Q: Which surface of the target, an HTH LytTR-type domain-containing protein, does this nanobody cover?

Target: MKKFNIFLPTKKGKFGTDLKHVLYFESLGDSDYMVLNNDEKIELLMDVDELEQMLWYHGFFRITKNYLINLESVQLIFPGNNPKIVLENGKEIFVPQNRRTELFKSLEVVYQMQETLC

Starting nanobody: EVQLVESGGGLVQPGGSLRLSCAASDYIFSNNAMGWYRQAPGKGREFVAAINIYIQTKYADSVKGRFTISRDNSKNTVYLQMNSLRAEDTAVYYCAAISIDSGRADYWGQGTQVTVSS

Computed backbone of the complex, before any changes:
Amino acid sequence: MKKFNIFLPTKKGKFGTDLKHVLYFESLGDSDYMVLNNDEKIELLMDVDELEQMLWYHGFFRITKNYLINLESVQLIFPGNNPKIVLENGKEIFVPQNRRTELFKSLEVVYQMQETLC
Amino acid sequence: EVQLVESGGGLVQPGGSLRLSCAASDYIFSNNAMGWYRQAPGKGREFVAAINIYIQTKYADSVKGRFTISRDNSKNTVYLQMNSLRAEDTAVYYCAAISIDSGRADYWGQGTQVTVSS
């Protein structure tokens, strides 16, 4: 992933990070969170819907209403009747059937990009 | 040097179909999201559809279900399949390359006219 610094609103002010450190965003009840590759979990003043629109160009995929994932953070893929993915920190997310085809096409592109970098 | 070349516009009856094509240079195609915008006489240019390098797509509400954007990486070409055309779809259609840094269309084609009339 190309280096790209963003600043996101939090209760303590704007939190700056490089997108390559972001594994996913999660909506939990009343609050939305950013989860980093060091397992830091940052409460945001933005929701996942807003984040999806802002980050669409940066390889973030809305897998469920509660999860917006960094496609480049996917470590393992389990296809089958109940497909799931596993992120770099071990987070498991089941893939809804109506999202399966689009997600796996996008992950194939990510895999090809990583393979050509070697 | 950036070159975006649209083709496929024309005159079509309501309910008909057209397929627009946009050829782009290797550099632009591999580094940007690609999109279609349109401009009707006397109106501002409006977003129609986009596809990013991860094959994720998005559409304006007015065209969802009728238009399909796709890309062929082997030909550096983005397509807009327009079905169930209506008089309100009459416009000049512009191909654009959308910067991942800004989310704004930085490069534009010359446009191709689509006219939907009895």
């Amino acid at each position: 992933m190309k280096k790209f610094n963003i600043f996101l609103p939090t209760k303590k002010g704007k939190f700056g990070t490089d997108l390559k450190h972001v594994l996913y965003f999660e909506s939990l009840g009343d609050s939305d969170y950013m989860v980093l590759n060091n397992d830091e979990k940052i409460e945001l003043l933005m929701d996942v819907d807003e984040l999806e629109q802002m980050l669409w160009y940066h390889g973030f995929f809305r897998i469920t209403k509660n999860y917006l994932i960094n496609l480049e953070s996917v470590q393992l893929i389990f296809p089958g009747n109940n497909p799931k993915i596993v992120l770099e920190n071990g987070k498991e997310i089941f893939v809804p059937q109506n999202r399966r085809t689009e997600l796996f096409k996008s992950l194939e592109v990510v895999y090809q990009m990583q393979e050509t970098l070697c | 040097e950036v070159q975006l070349v649209e083709s496929g516009g024309g005159l079509v009856q309501p309910g008909g179909s057209l397929r627009l094509s946009c050829a782009a240079s290797d550099y632009i195609f591999s580094n940007n999201a690609m999109g279609w915008y349109r401009q009707a006489p006397g109106k501002g240019r409006e977003f129609v559809a986009a596809i990013n390098i991860y094959i994720q797509t998005k559409y304006a509400d007015s065209v969802k279900g009728r238009f399909t954007i796709s890309r062929d990486n082997s030909k550096n070409t983005v397509y807009l399949q327009m079905n169930s055309l209506r008089a309100e779809d009459t416009a000049v259609y512009y191909c654009a390359a959308i910067s991942i840094d800004s989310g704004r269309a930085d490069y534009w084609g010359q446009g191709t006219q689509v006219t939907v009339s009895s």

A: It covers a patch of helices, loops and strand rich in aromatic and aliphatic side chains. All structures and outcomes here are computed predictions, and real binding may differ. Numbering runs sequentially along each chain, without an antibody scheme.

Q: Each round alters the reference, the best binder so far. First is N to K at position 52 in CDR2, where N lies against target W56 and hydrogen-bonds to its backbone. Gain, loss, or wash?

A: A large predicted loss. No reliable pose emerges, perhaps because lysine is too long to reproduce that close backbone bond.

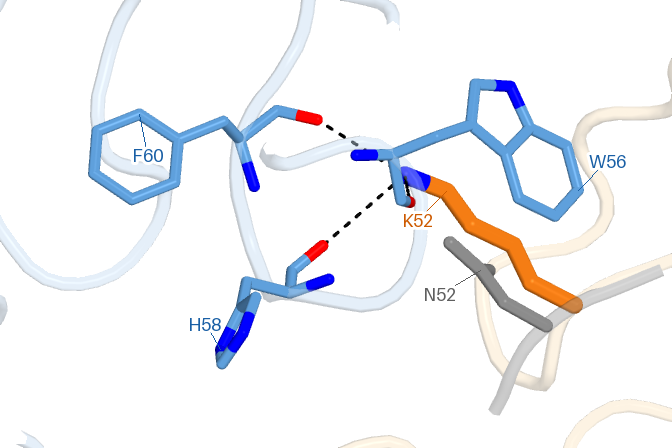
N to K at position 52 near target W56 and F60, with the old side chain gray, the new orange and target residues blue. The close-ups each come from a single predicted structure, whose polar contacts are dashed; only those that persist from model to model count as bonds in the text.

Q: Are I to Y at 51, I to T at 55 and K to Y at 58 likely to hurt? Binder I51 grazes target W56, I55 grazes target S106 and V109, and K58 meets target W56 and hydrogen-bonds to Y57.

A: Yes, likely badly. The binder's placement becomes uncertain, and no single change can be blamed.

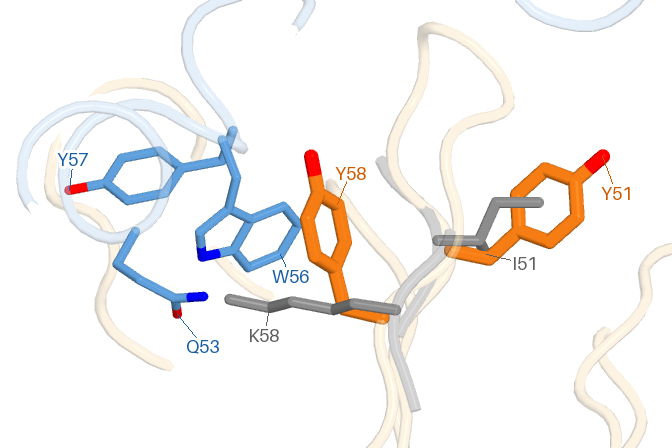
K to Y at 58 and I to Y at 51, near target W56 and Y57.

Q: Evaluate N to D at 52, I to Y at 53 and Y to Q at 54. Beside the bonding N52, binder I53 skims target V109 and M113. Binder Y54 nestles among target G59, L71, V110 and M113, hydrogen-bonding to E72 and, through its own backbone, S106.

A: Predicted affinity falls sharply, with no dependable pose. Losing the well-surrounded ring may contribute.

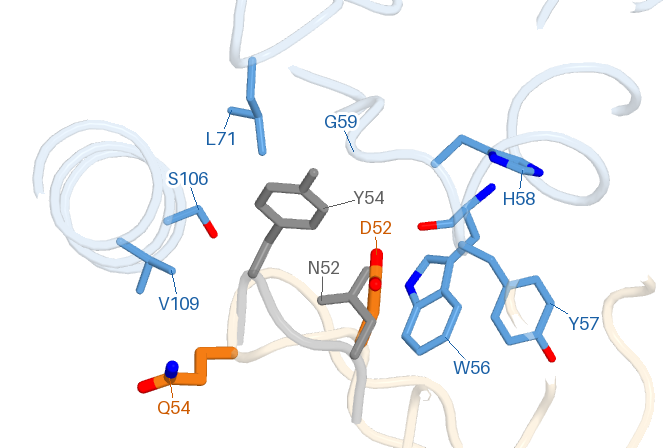
Y to Q at 54 and N to D at 52, overlaid on the earlier pose near target W56 and L71.

Q: What is expected of G to K at 103 in CDR3, where glycine only brushes target Y57?

A: Likely improved binding, and this becomes the reference. Lysine lies against target Y57 and hydrogen-bonds to the backbone of target M54, apparently spanning a gap glycine cannot.

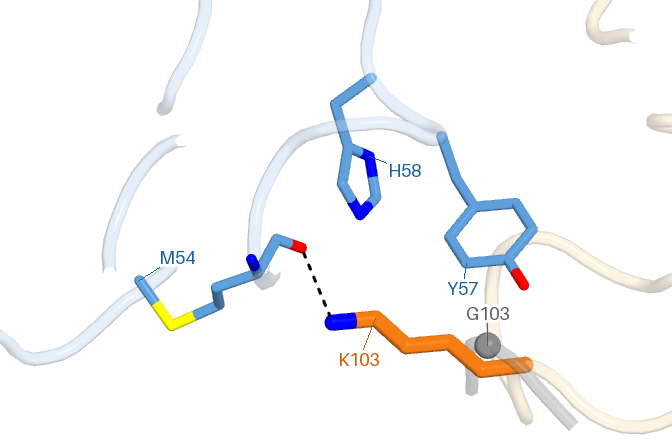
G to K at 103, near target M54 and Y57.

Q: Do N to D at 52, Y to H at 54 and I to V at 98 push affinity up or down? The old residues meet target W56, the L71 pocket and Y57, respectively.

A: Far down, by prediction. Without a trustworthy pose, contacts cannot explain why.

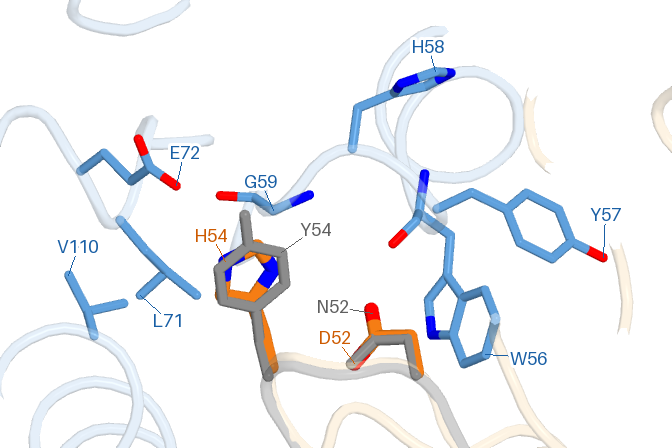
Y to H at 54 and N to D at 52, overlaid on the earlier pose near target W56 and L71.

Q: Is the binder stickier with Y to F at 54, I to G at 55 and Q to I at 56? Binder Y54 fills the pocket, I55 touches target V109, and Q56 meets target W56 and F61 while bonding to F60's backbone.

A: No, likely much less sticky, with no settled pose. Lost polar groups or a floppier loop could be responsible.

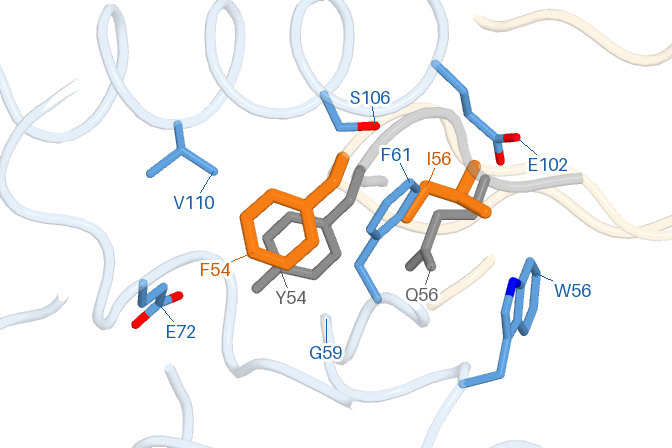
Y to F at 54 and Q to I at 56, near target W56 and F61.

Q: Take Y to N at 54, K to V at 58, I to Q at 100 and D to L at 101. These touch the target's pocket, W56, Y57 with H58, and, faintly, F4. Gain, loss, or wash?

A: A heavy predicted loss. No clear docking remains, plausibly because several packing surfaces change together.

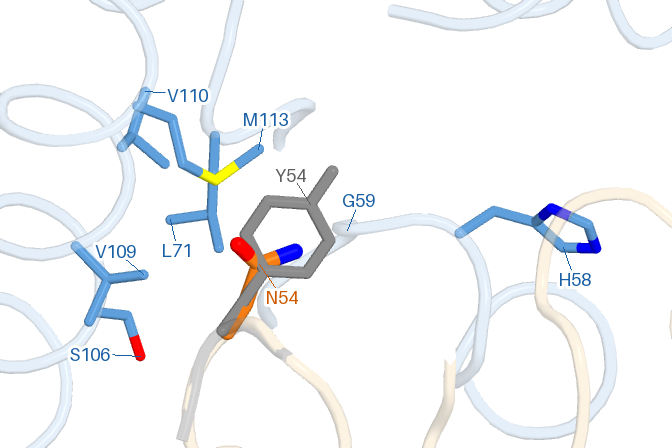
Y to N at 54, overlaid on the earlier pose near target L71 and V110.

Q: Would A to V at 33, A to V at 50, N to G at 52 and I to Y at 100 hurt? All sit along target W56 to H58.

A: Yes, probably severely. The pose is unresolved; added bulk may crowd this stretch, and glycine lacks asparagine's bonding side chain.

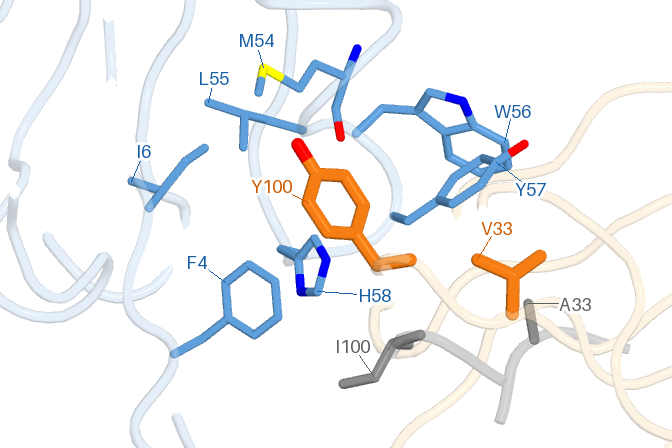
I to Y at 100 and A to V at 33, near target W56 and Y57.

Q: Evaluate I to L at 51, Y to D at 54, K to P at 58 and I to F at 100. Positions 51 (lightly) and 58 touch target W56, 54 the pocket, and 100 target Y57 and H58.

A: Computed affinity drops steeply, leaving no credible pose. Charge in a greasy pocket and a backbone-restricting proline are both suspects.

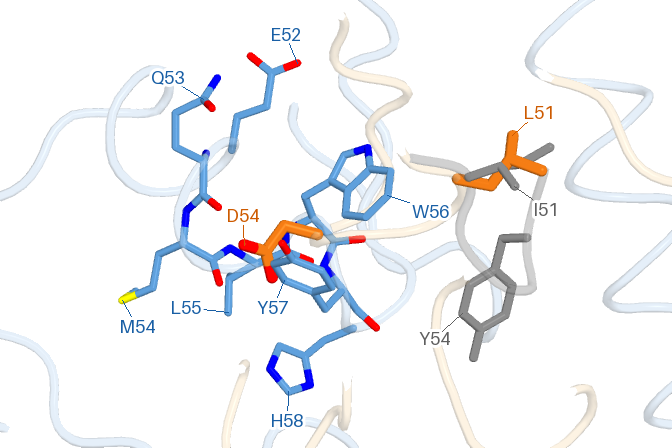
Y to D at 54 and I to L at 51, overlaid on the earlier pose near target W56 and Y57.

Q: What is expected of Y to K at 54 alone, replacing the ring beside target L71, V110 and M113?

A: Likely greatly impaired binding. The binder cannot be placed reliably, suggesting that a flexible, charged chain substitutes poorly for tyrosine here.

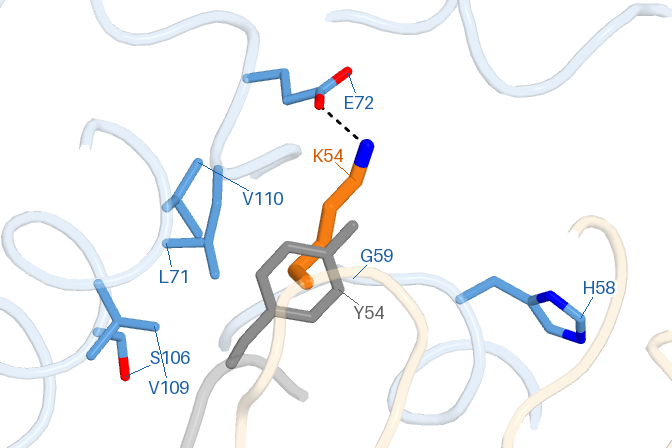
Y to K at 54, near target L71, E72 and V110.

Q: Does affinity go up or down with A to I at 50, I to T at 98 and I to A at 100? Position 50 contacts target W56, 98 target Y57, and 100 target Y57 and H58.

A: Up, by prediction, and all three carry forward. Binder I50 reaches both target W56 and Y57, T98 and A100 still touch target Y57, and binder I53 settles against target M113. Shifting bulk from CDR3 to position 50 may fit the aromatic pair better, though no change is isolated.

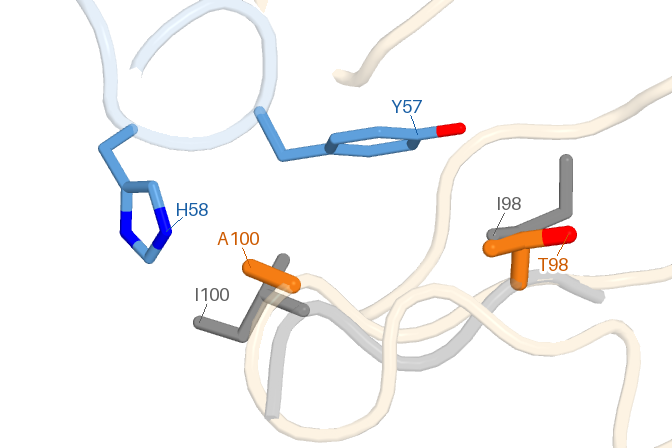
I to A at 100 and I to T at 98, near target Y57 and H58.

Q: Is it stickier with I to F at 53, Y to L at 54 and T to V at 57? These touch target M113, the pocket and, marginally, target W56.

A: No, likely far less sticky. No convincing pose forms, so hydrophobicity alone seems insufficient.

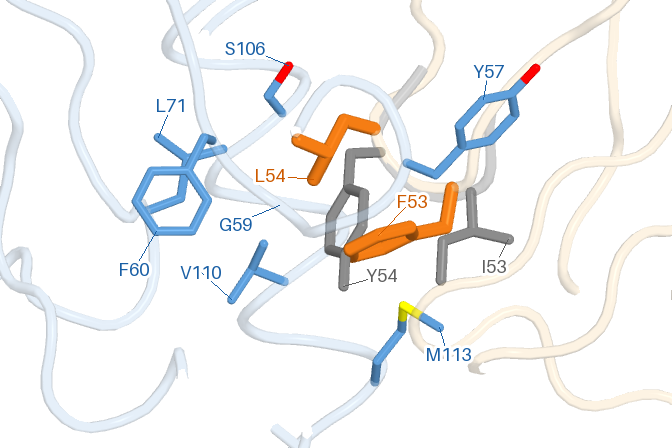
Y to L at 54 and I to F at 53, near target L71 and M113.

Q: Consider I to D at 51, I to Y at 55 and A to I at 100, which touch target W56 (faintly), V109 and Y57. Gain, loss, or wash?

A: A large modelled loss, with uncertain placement. Earlier references tolerate I100, so suspicion leans toward the CDR2 changes.

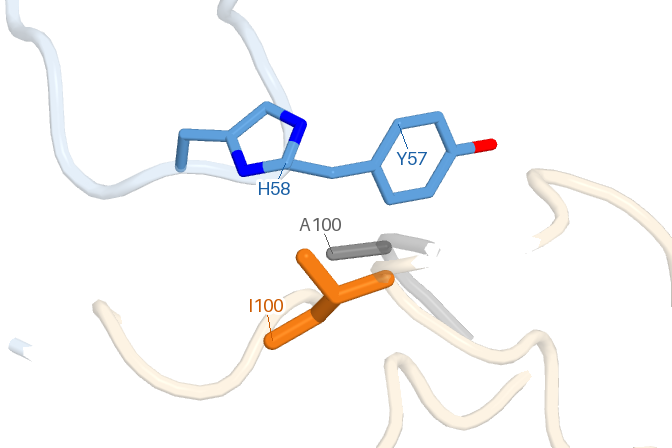
A to I at 100, near target Y57 and H58.

Q: Would I to A at 55, Q to M at 56, S to N at 99 and D to E at 101 hurt? Binder I55 contacts target V109, Q56 meets target W56 and bonds to F60's backbone, S99 has no steady partner, and D101 grazes target F4.

A: No, they should help, and they join the reference. Binder M56 gives up the hydrogen bond but rests against target W56, G59 and F61. Binder E101 leans on target F4, A55 only skims target S106 and V109, and N99 stays unengaged. Broader packing may outweigh the lost bond, but credit belongs to the set.

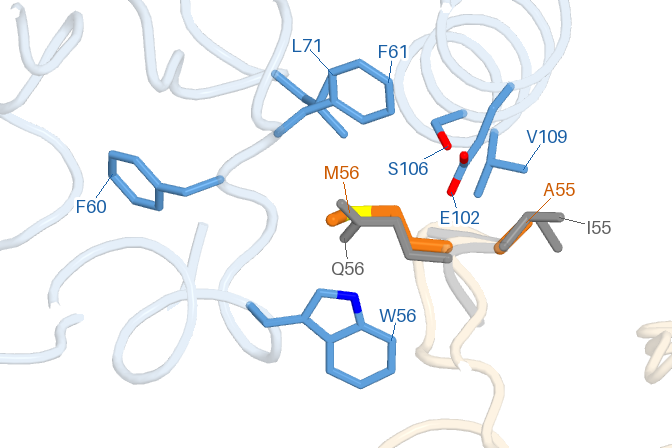
Q to M at 56 and I to A at 55, near target W56, F61 and V109.

Q: Evaluate A to H at 33 in CDR1, where alanine sits against target Y57.

A: Expected affinity decreases greatly. Histidine keeps that contact, but binder T98 loses its packing with target Y57, E101 its packing with target F4, and K103 its bond to target M54. The larger ring probably displaces CDR3.

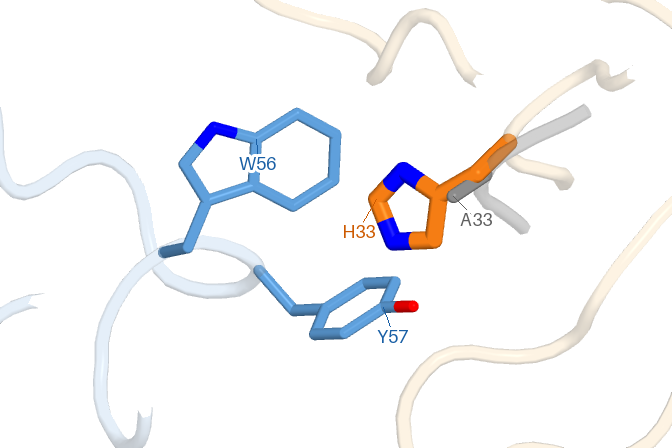
A to H at 33, near target W56 and Y57.

Q: What is expected of Y to R at 54? Tyrosine now contacts target H58, G59, L71, V110 and M113.

A: Likely much weaker binding than the reference. Arginine forms a salt bridge with target E72 and keeps G59 and V110, but loses the other three, and binder I53 slips off target M113. The charge pair apparently cannot repay the lost packing.

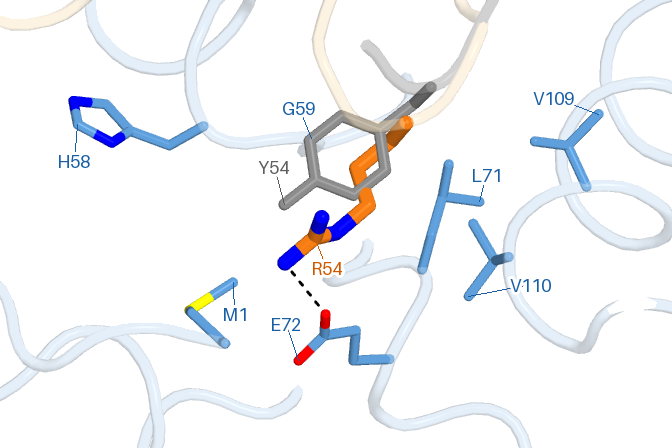
Y to R at 54, near target E72 and V110.

Q: Up or down for A to D at 33, I to M at 50, T to D at 98 and K to R at 103? All contact target Y57, with 50 also on target W56 and 103 bonded to target M54.

A: Far down, as modelled. Binder M50 keeps target W56, but the other three make only glancing contact. Binder K58 gains a bond to target Y57, while packing is lost at 54, 100 and 101. Two carboxylates probably make poor neighbors for target Y57's ring.

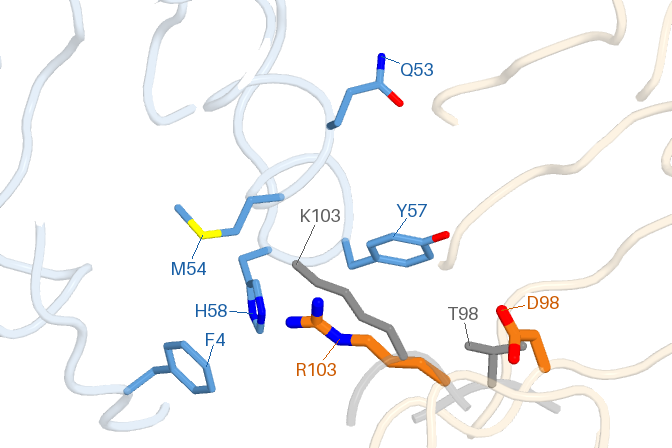
K to R at 103 and T to D at 98, near target M54 and Y57.

Q: Is it stickier with Y to L at 54, A to L at 100 and K to S at 103? The first fills the pocket; the others flank target Y57, with lysine bonding to target M54.

A: No, likely much less sticky. Binder L100 adds a backbone bond to target H58, but S103 lacks the bond to target M54, and neither 53 nor 54 holds target M113. The smaller side chains seem to fall short.

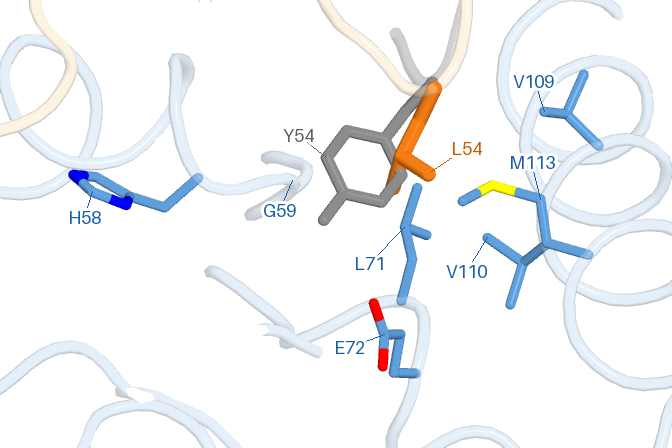
Y to L at 54, near target L71, V110 and M113.

Q: And T to K at 57, where threonine skims target W56 and E102: gain, loss, or wash?

A: A predicted wash, so the reference stands. Lysine skims the same residues, suggesting a peripheral position.

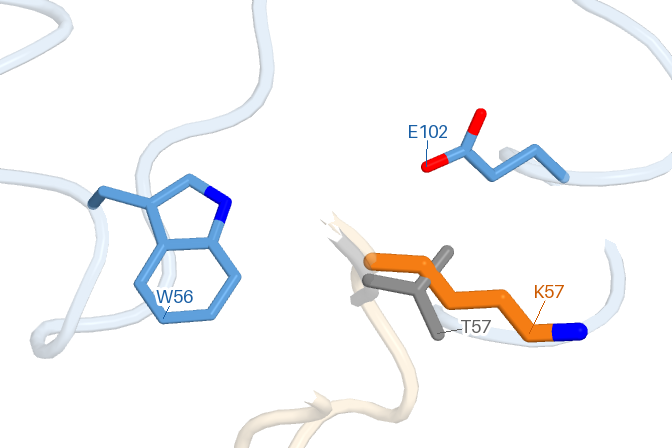
T to K at 57, near target W56 and E102.

Q: Which design comes out best?

A: The one combining I50, A55, M56, T98, N99, A100, E101 and K103. It is predicted to be far better than the start, with a confidently modelled interface.

Final nanobody: EVQLVESGGGLVQPGGSLRLSCAASDYIFSNNAMGWYRQAPGKGREFVAIINIYAMTKYADSVKGRFTISRDNSKNTVYLQMNSLRAEDTAVYYCAATNAESKRADYWGQGTQVTVSS

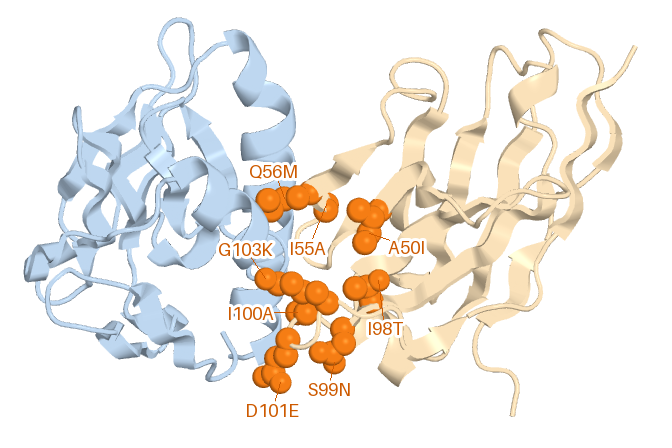
The final complex, with the target pale blue, the binder pale orange and changed side chains as orange spheres.

Q: What does this target want from a binder?

A: The predictions favor tyrosine at binder 54, in the pocket lined by target G59, L71, V110 and M113. Every variant replacing it fares far worse, though only K and R appear alone. They also favor N52 for bonding to target W56's backbone, with hydrophobic I50 and M56 around that ring. Around target Y57 they prefer small, uncharged binder residues at 33, 98 and 100, with K103 reaching target M54's backbone and E101 resting on target F4. The choices at 50, 56, 98, 100 and 101 have support only in combination. They argue against bulk at 33, lysine at 52, paired acids beside target Y57, and trading the ring at 54 for a charge.